# Mutating an antibody Fv against flavodoxin

A phenylalanine on a surface loop of flavodoxin is the landmark of this site, and the starting antibody gathers heavy-chain side chains around it. Nearby, the target's loops mix acidic residues with aromatic and aliphatic ones. This flavodoxin, a small electron carrier, comes from Gammaproteobacteria.

Target sequence: MKIGLFYGSTTCYTQIVAEKIQVLLTADPSLPDGSSVTLHNIKDQPLTLMTDYDLLILGISTWDFGELQEDWEAHWDDITQVDLSGKIVAIYGMGDQLGYAEWFQDAVGMLHQAIAPQDCIRIGFWPTAGYDFIASKAVTADGAWFYGLALDEENQYDQTDQRLNLWLTQLMNELVAL

Starting Fv: VH: QVQLQESGPGLVKPSETLSLTCTVSGFLEHGYNWHWVRQAPGKGLEWLGVISYRGRAIYNTPFTSRLTISVDTSKNQFSLKLSSVTAADTAVYYCARDHHNGFDHWGQGTLVTVSS VL: EIVLTQSPDFQSVTPKEKVTITCRASQSIRKYLHWYQQKPDQSPKLLIKHASTLLSGIPSRFSGSGSGTDFTLTINSLEAEDAATYYCQQSYSPPFTFGQGTKLEIK

Modelled complex:
Amino acid sequence: MKIGLFYGSTTCYTQIVAEKIQVLLTADPSLPDGSSVTLHNIKDQPLTLMTDYDLLILGISTWDFGELQEDWEAHWDDITQVDLSGKIVAIYGMGDQLGYAEWFQDAVGMLHQAIAPQDCIRIGFWPTAGYDFIASKAVTADGAWFYGLALDEENQYDQTDQRLNLWLTQLMNELVAL
Amino acid sequence: QVQLQESGPGLVKPSETLSLTCTVSGFLEHGYNWHWVRQAPGKGLEWLGVISYRGRAIYNTPFTSRLTISVDTSKNQFSLKLSSVTAADTAVYYCARDHHNGFDHWGQGTLVTVSS
Amino acid sequence: EIVLTQSPDFQSVTPKEKVTITCRASQSIRKYLHWYQQKPDQSPKLLIKHASTLLSGIPSRFSGSGSGTDFTLTINSLEAEDAATYYCQQSYSPPFTFGQGTKLEIK
């Protein structure tokens, strides 16, 4: 299975998480022999490389008052030109639920909506339980789920490793159920 | 420690534009937001607006038509322009930094008087 | 717009007394309420974030409580240097409004 990890990172937290995901997946015995996990910083590499992969893991932080991370913003129009039909896509995000509570993980929601027209298979929705925020574009209509893993290095940094392990286990289970 | 300093003219004529600059010691950084707050003589604090490091701004509703806040990261400055001023705009103007929504650092304030 | 109403507007107080200032929001702002102290001819100074979190360097006689619509700033043994005007401010939703202020004077 070819796994591509595409991320935009301004302050390195999103990149650090991408590297942790690569280490954890490379060590995961449930992946078939010959599986690969490749990191792509979208600052340096085009989104068209996404077509080379079976599973895409997309990393995006939320900035300002609910705005996209700068590298994702710079390449935003390219998303519509990449054919993701039939690709399996999981998203993770960085946010600050205390400092930007009205816009928590908004970039995850924006990315989810941007890829929706491309008939990709979405996995890796994450519970909103355990978070304290005002509003988010990244939540389902019933408010029970984020469209991706919600990480918060400012306020809940001590939960990141546990959340990553649980989320990746969830992704592997979701893949098997496809 | 971050320090903020307001600068600009202390006297502005009615109908003209009030223009102030806040200089930040050190660098403007991601993760902080930059506010303008004013206080008319003998009155309370009034929030004017906020700008992010990347230049995204939110303004208090009464000011949306005549207030502009801008940031120049190369100079470690953010600025306020308030057009069409009247005597009601006479106040001490403060710049401030927020960290997790609290305004933890403030400039000394500068009095701006609107008078002919 | 979220209106913050402080009580009292003014209080003359004796040193070493306990002082209570209230702030009531026109709608729930959960914990997104902050307290500032402003001495004459000085800039405001942040005392408490998110209703109850005391900032580093602020004397422990200051405390905050409340959630939702009703908030309280308490000074548990007033010192002469605490004579100032106190403001609450909300960060729940823009515009980030202030209360009208409470002035404390020493008797």

All structures and outcomes here are computed, and none has been checked by experiment. Residues are numbered sequentially along each chain, not by an antibody scheme. Each round mutates the working design, meaning the best so far, and is compared with it.

## Round 1: light-chain P94H

Light-chain P94, in CDR-L3, only grazes target E102 and W103. With histidine there, predicted binding is essentially unchanged, so the proline stays. The histidine hydrogen-bonds to target E102 and rests against W103, but these plausible contacts bring no clear benefit in this design.

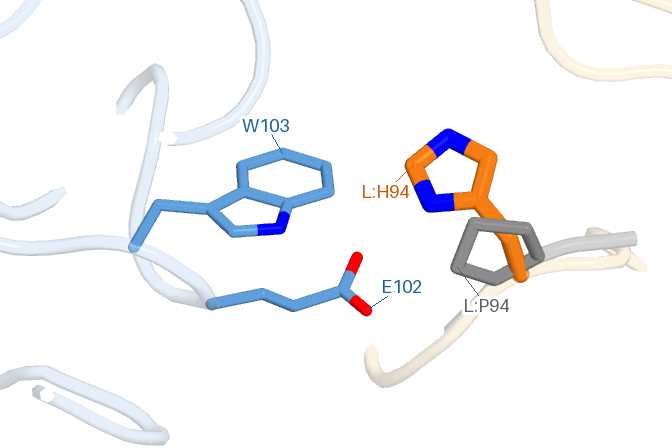
Light-chain P94H beside target E102 and W103, with the old side chain gray, the new one orange and target residues blue. Here and below, any dashes link polar atoms that lie close in one sampled model; the text follows the consensus of the predictions, so the two can differ.

## Round 2: heavy-chain H30Y

Heavy-chain H30, in CDR-H1, lies against target T10 and W63. Tyrosine in its place is strongly disfavored by the calculation and is dropped. The variant has no reliably predicted arrangement on the target, so contacts cannot explain the loss.

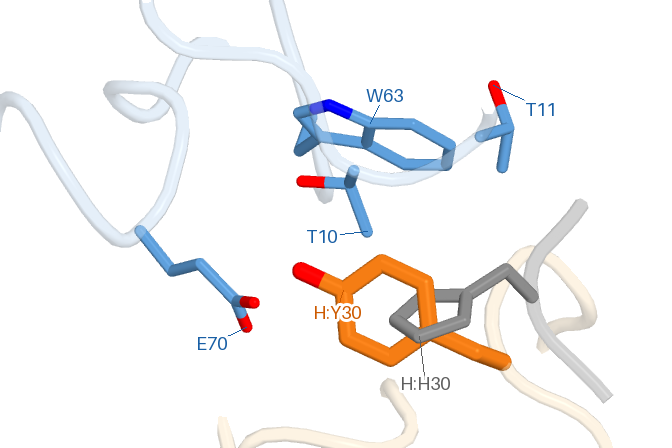
Heavy-chain H30Y with target T10, T11, W63 and E70.

## Round 3: heavy-chain S52N + light-chain Y92R

Heavy-chain S52, in CDR-H2, hydrogen-bonds to target D64 and sits against D64 and F65, while light-chain Y92, in CDR-L3, leans on target I134. They become asparagine and arginine, respectively.

The double mutant is predicted to bind far more weakly, and neither mutation is kept. The new side chains cannot be placed with confidence. Asparagine may crowd a snug position, or arginine may be a poor partner for isoleucine, but the round does not separate the two.

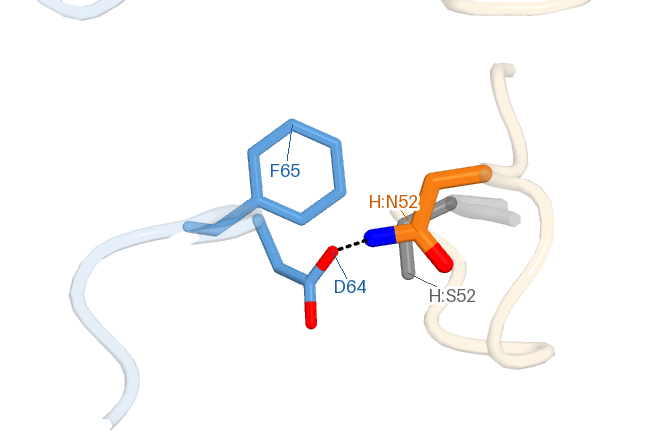
Heavy-chain S52N with target D64 and F65.

## Round 4: light-chain Y92W

Light-chain Y92, the neighbor of target I134, now changes alone, to tryptophan. The calculation disfavors this heavily, and tyrosine remains. No dependable binding geometry emerges, so it is only a guess that the larger ring fails to fit. Being aromatic is evidently not enough here.

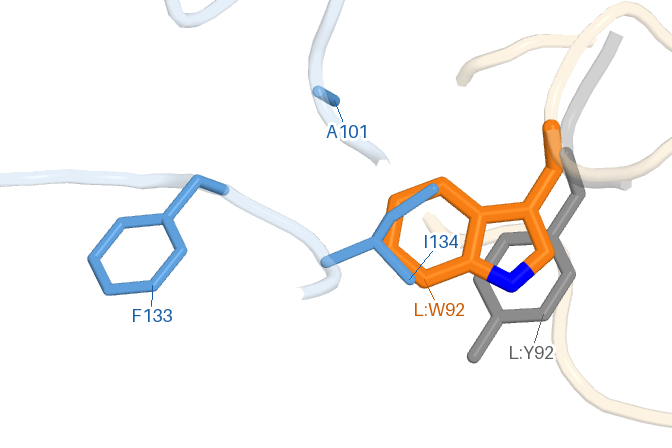
Light-chain Y92W, laid onto the earlier design's pose, with target A101, F133 and I134.

## Round 5: light-chain Y32W + S52T

Light-chain Y32, in CDR-L1, touches target A101 and I134 and becomes tryptophan. Light-chain S52, in CDR-L2, has no consistent target contact and becomes threonine. This variant is predicted to bind more tightly and becomes the working design.

The tryptophan keeps the old contacts, extends to target L98 and D132, and hydrogen-bonds to the L98 backbone. The threonine still has no stable partner on the target. Elsewhere, heavy-chain R56 gains a salt bridge to target E73, and heavy-chain H100 trades its hydrogen bond to target D96 for bonding and packing with E154. The indole, with its broad face and NH donor, is the likelier source of the gain, though neither mutation is tested alone.

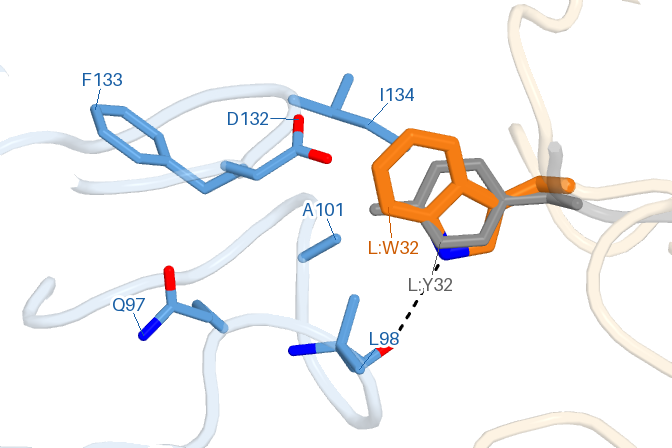
Light-chain Y32W with target Q97, L98, A101, D132, F133 and I134.

## Round 6: heavy-chain H100R

Heavy-chain H100, in CDR-H3, now lies against target E154 and hydrogen-bonds to E154 and N155. With arginine substituted, the Fv is predicted to bind much more weakly, so the mutation is discarded.

A positive charge might seem suited to this acidic patch, but the arginine settles against target L98 and G99 instead. Heavy-chain N101 loses its packing and backbone hydrogen bond at target G99, and light-chain W32 loses its bond to the target L98 backbone. Heavy-chain H99 picks up target D96 and G99, and heavy-chain R54 reaches target W63, apparently without compensating. The long side chain probably disturbs its neighbors' hold on the loop.

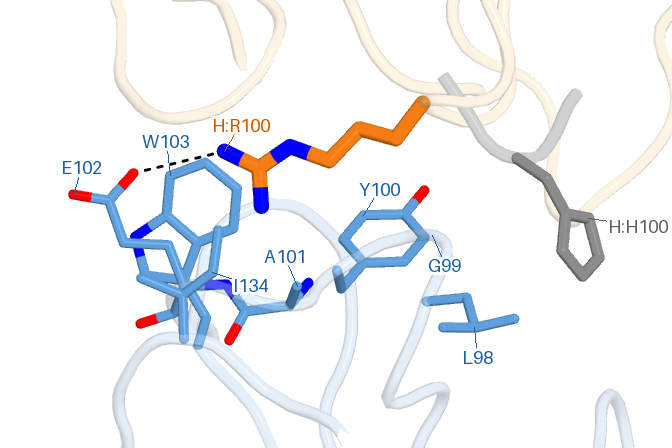
Heavy-chain H100R with target L98 through W103 and I134.

## Round 7: light-chain R30S

Light-chain R30, in CDR-L1, forms a salt bridge with target D132 and a hydrogen bond to the F133 backbone. Shortening it to serine is disfavored by the calculation, and arginine is retained. The serine makes no lasting contact with the target, presumably because it has neither the reach nor the charge.

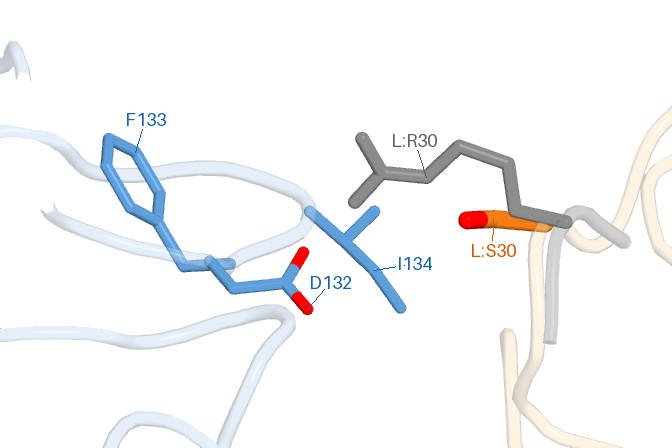
Light-chain R30S with target D132, F133 and I134.

## Round 8: heavy-chain H100Q

Heavy-chain H100, still hydrogen-bonded to target E154 and N155, is replaced by glutamine. The calculation favors the change, and it joins the working design.

Glutamine gives up target E154, keeps the bond to N155, adds one to D96 and lies against G99. Its neutral amide can both donate and accept hydrogen bonds. Set beside arginine, it suggests that length and bonding geometry matter more here than a complementary charge.

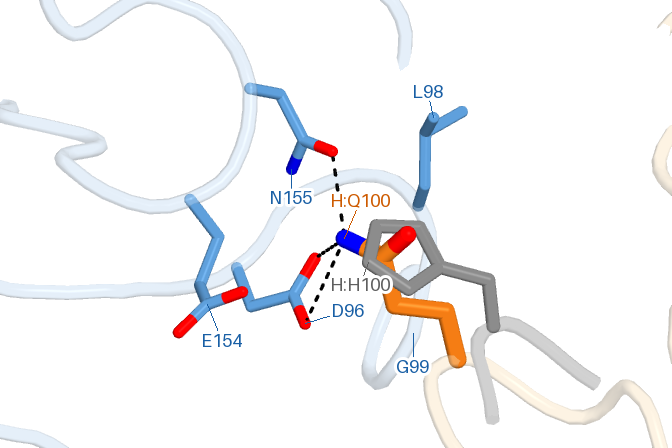
Heavy-chain H100Q with target D96, L98, G99, E154 and N155.

## Round 9: light-chain P94H

Light-chain P94, which now rests on target W103, is again changed to histidine. This time the Fv is predicted to bind more tightly, and the mutation is carried forward.

As in round 1, the histidine hydrogen-bonds to target E102 and packs against W103, so its contacts do not explain the different outcome. The mutations adopted since then may seat the Fv so that the same interactions count for more.

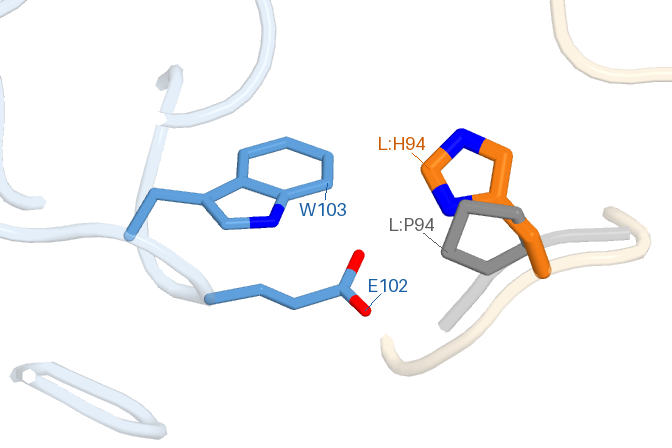
Light-chain P94H with target E102 and W103.

## Round 10: heavy-chain N101S

Heavy-chain N101, in CDR-H3, nestles against target G99 and hydrogen-bonds to its backbone. A serine here is predicted to bind far more weakly, leaving the working design as it was.

The serine only brushes target L98 and G99, and neighboring heavy-chain Q100 loses its bond to target D96. Glycine leaves its backbone accessible, and asparagine seems long enough to use that opening where serine falls short. It may also steady the adjacent part of CDR-H3.

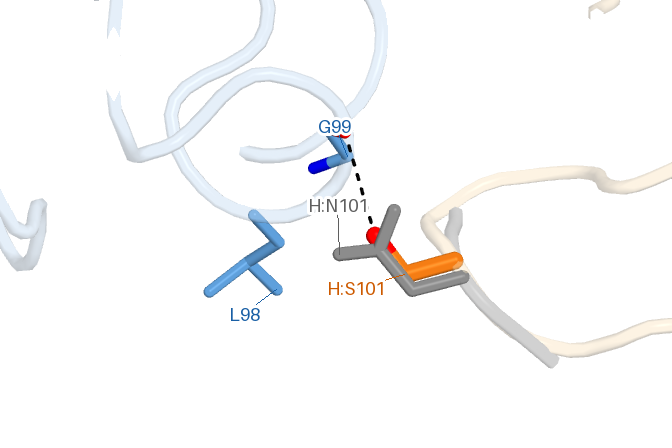
Heavy-chain N101S with target L98 and G99.

## Round 11: heavy-chain N33M + H99Y

Heavy-chain N33, in CDR-H1, touches target F65 and hydrogen-bonds to target Y100, while heavy-chain H99, in CDR-H3, hydrogen-bonds to target E154. They become methionine and tyrosine, respectively. The pair is strongly disfavored by the calculation and is set aside.

The tyrosine preserves the bond to target E154. The methionine contacts target D64, F65 and Y100, but the hydrogen bond is gone. As in round 6, heavy-chain N101 lets go of target G99, and light-chain W32 loses its bond to the target L98 backbone. These losses plausibly outweigh the added packing, although either mutation could be responsible.

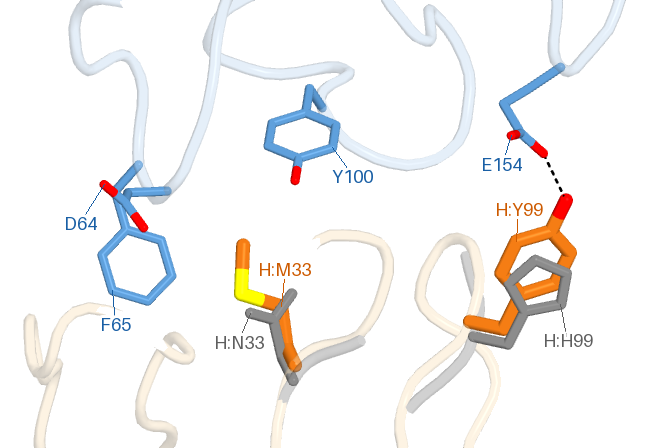
Heavy-chain N33M + H99Y with target D64, F65, Y100 and E154.

## Round 12: heavy-chain N33D

Heavy-chain N33, packed against target F65 and bonded to target Y100, changes alone to aspartate. Tighter binding is predicted, and the working design takes up the mutation.

Aspartate keeps both interactions and also packs against target Y100. It is nearly the same shape as asparagine, and its carboxylate may accept a stronger hydrogen bond from the tyrosine hydroxyl. Even on an acidic target, a negative charge can be favored when its immediate partner suits it.

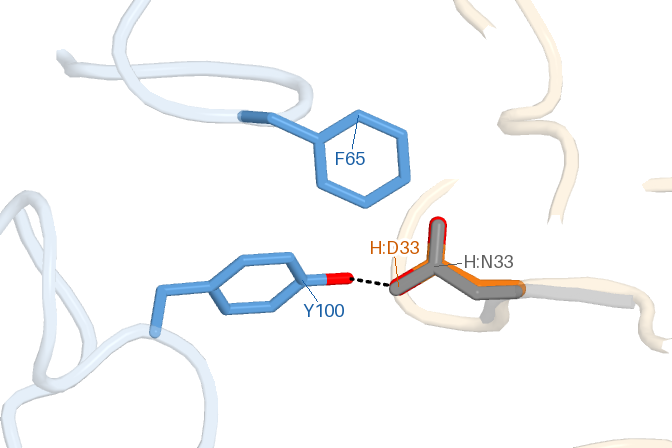
Heavy-chain N33D with target F65 and Y100.

## Round 13: heavy-chain A57T

Heavy-chain A57, in CDR-H2, makes only glancing contact with target F65. Threonine leaves predicted binding about level, so alanine stays. The larger side chain engages target F65 just as faintly, which probably explains the indifference.

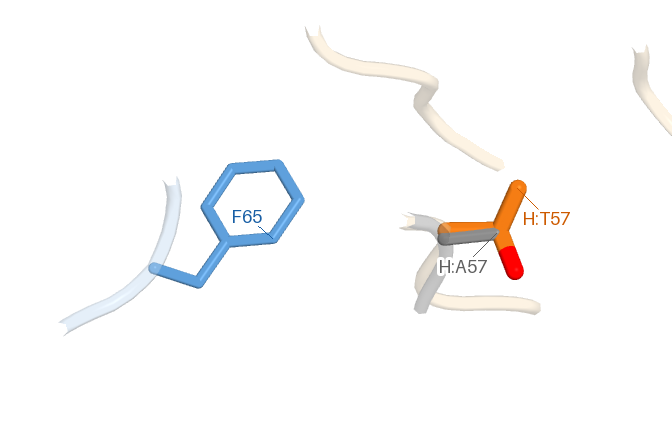
Heavy-chain A57T with target F65.

## Round 14: heavy-chain H30Y

Heavy-chain H30, still against target T10 and W63, is again replaced by tyrosine. The calculation shows no real preference, and histidine is kept.

The tyrosine holds the same contacts and extends to target T11 without clear benefit. The mutation that was so costly in round 2 is now tolerated, perhaps because the rest of the modelled interface is better anchored.

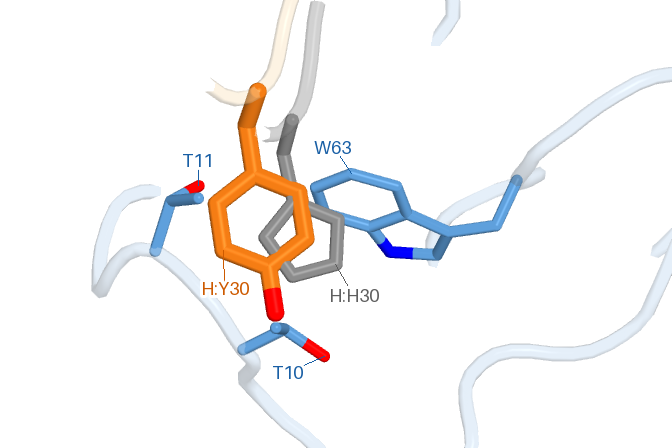
Heavy-chain H30Y with target T10, T11 and W63.

## The final design

The best design carries heavy-chain N33D + H100Q and light-chain Y32W + S52T + P94H. It is predicted to bind far more tightly than the starting Fv, and its interface is modelled with confidence.

Final Fv: VH: QVQLQESGPGLVKPSETLSLTCTVSGFLEHGYDWHWVRQAPGKGLEWLGVISYRGRAIYNTPFTSRLTISVDTSKNQFSLKLSSVTAADTAVYYCARDHQNGFDHWGQGTLVTVSS VL: EIVLTQSPDFQSVTPKEKVTITCRASQSIRKWLHWYQQKPDQSPKLLIKHATTLLSGIPSRFSGSGSGTDFTLTINSLEAEDAATYYCQQSYSHPFTFGQGTKLEIK

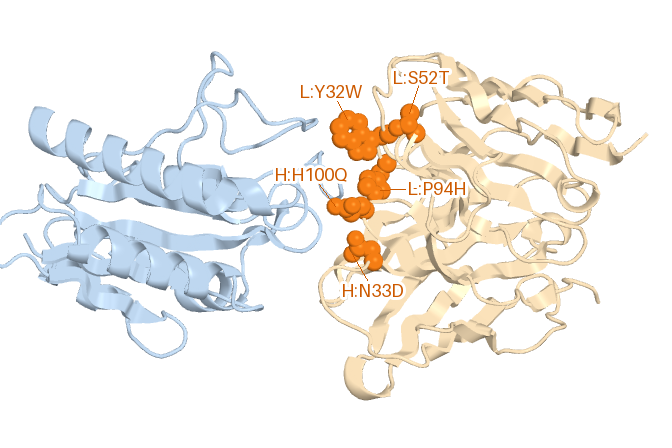
The whole final complex, with the target pale blue, the binder pale orange and side chains that differ from the start as orange spheres.

## What this target wants from a binder

The predictions favor a binder that hydrogen-bonds along the target loop from D96 to W103. That means glutamine at heavy-chain 100 for target D96 and nearby N155, asparagine at heavy-chain 101 for the target G99 backbone, and aspartate at heavy-chain 33 for target Y100. Tryptophan at light-chain 32, tested only alongside light-chain S52T, reaches the target L98 backbone, and histidine at light-chain 94 serves target E102 and W103.

In the favored design, heavy-chain V50, S52 and I58 flank target F65, and light-chain Y92 covers target I134. Long basic side chains meet the surrounding acids: heavy-chain R54 and R56 at target D64, E67 and E73, and light-chain R30 and K31 at target D132. Of these basic residues, only light-chain R30 is tested by mutation.

The calculation argues against serine at heavy-chain 101 or light-chain 30, arginine at heavy-chain 100 and tryptophan at light-chain 92. It also disfavors, as pairs, heavy-chain S52N + light-chain Y92R and heavy-chain N33M + H99Y. The effects of light-chain P94H and heavy-chain H30Y depend on the rest of the design. Above all, the predictions favor preserving the hydrogen bonds to the backbone of target L98 and G99, since every variant seen to lose either is predicted to bind far more weakly.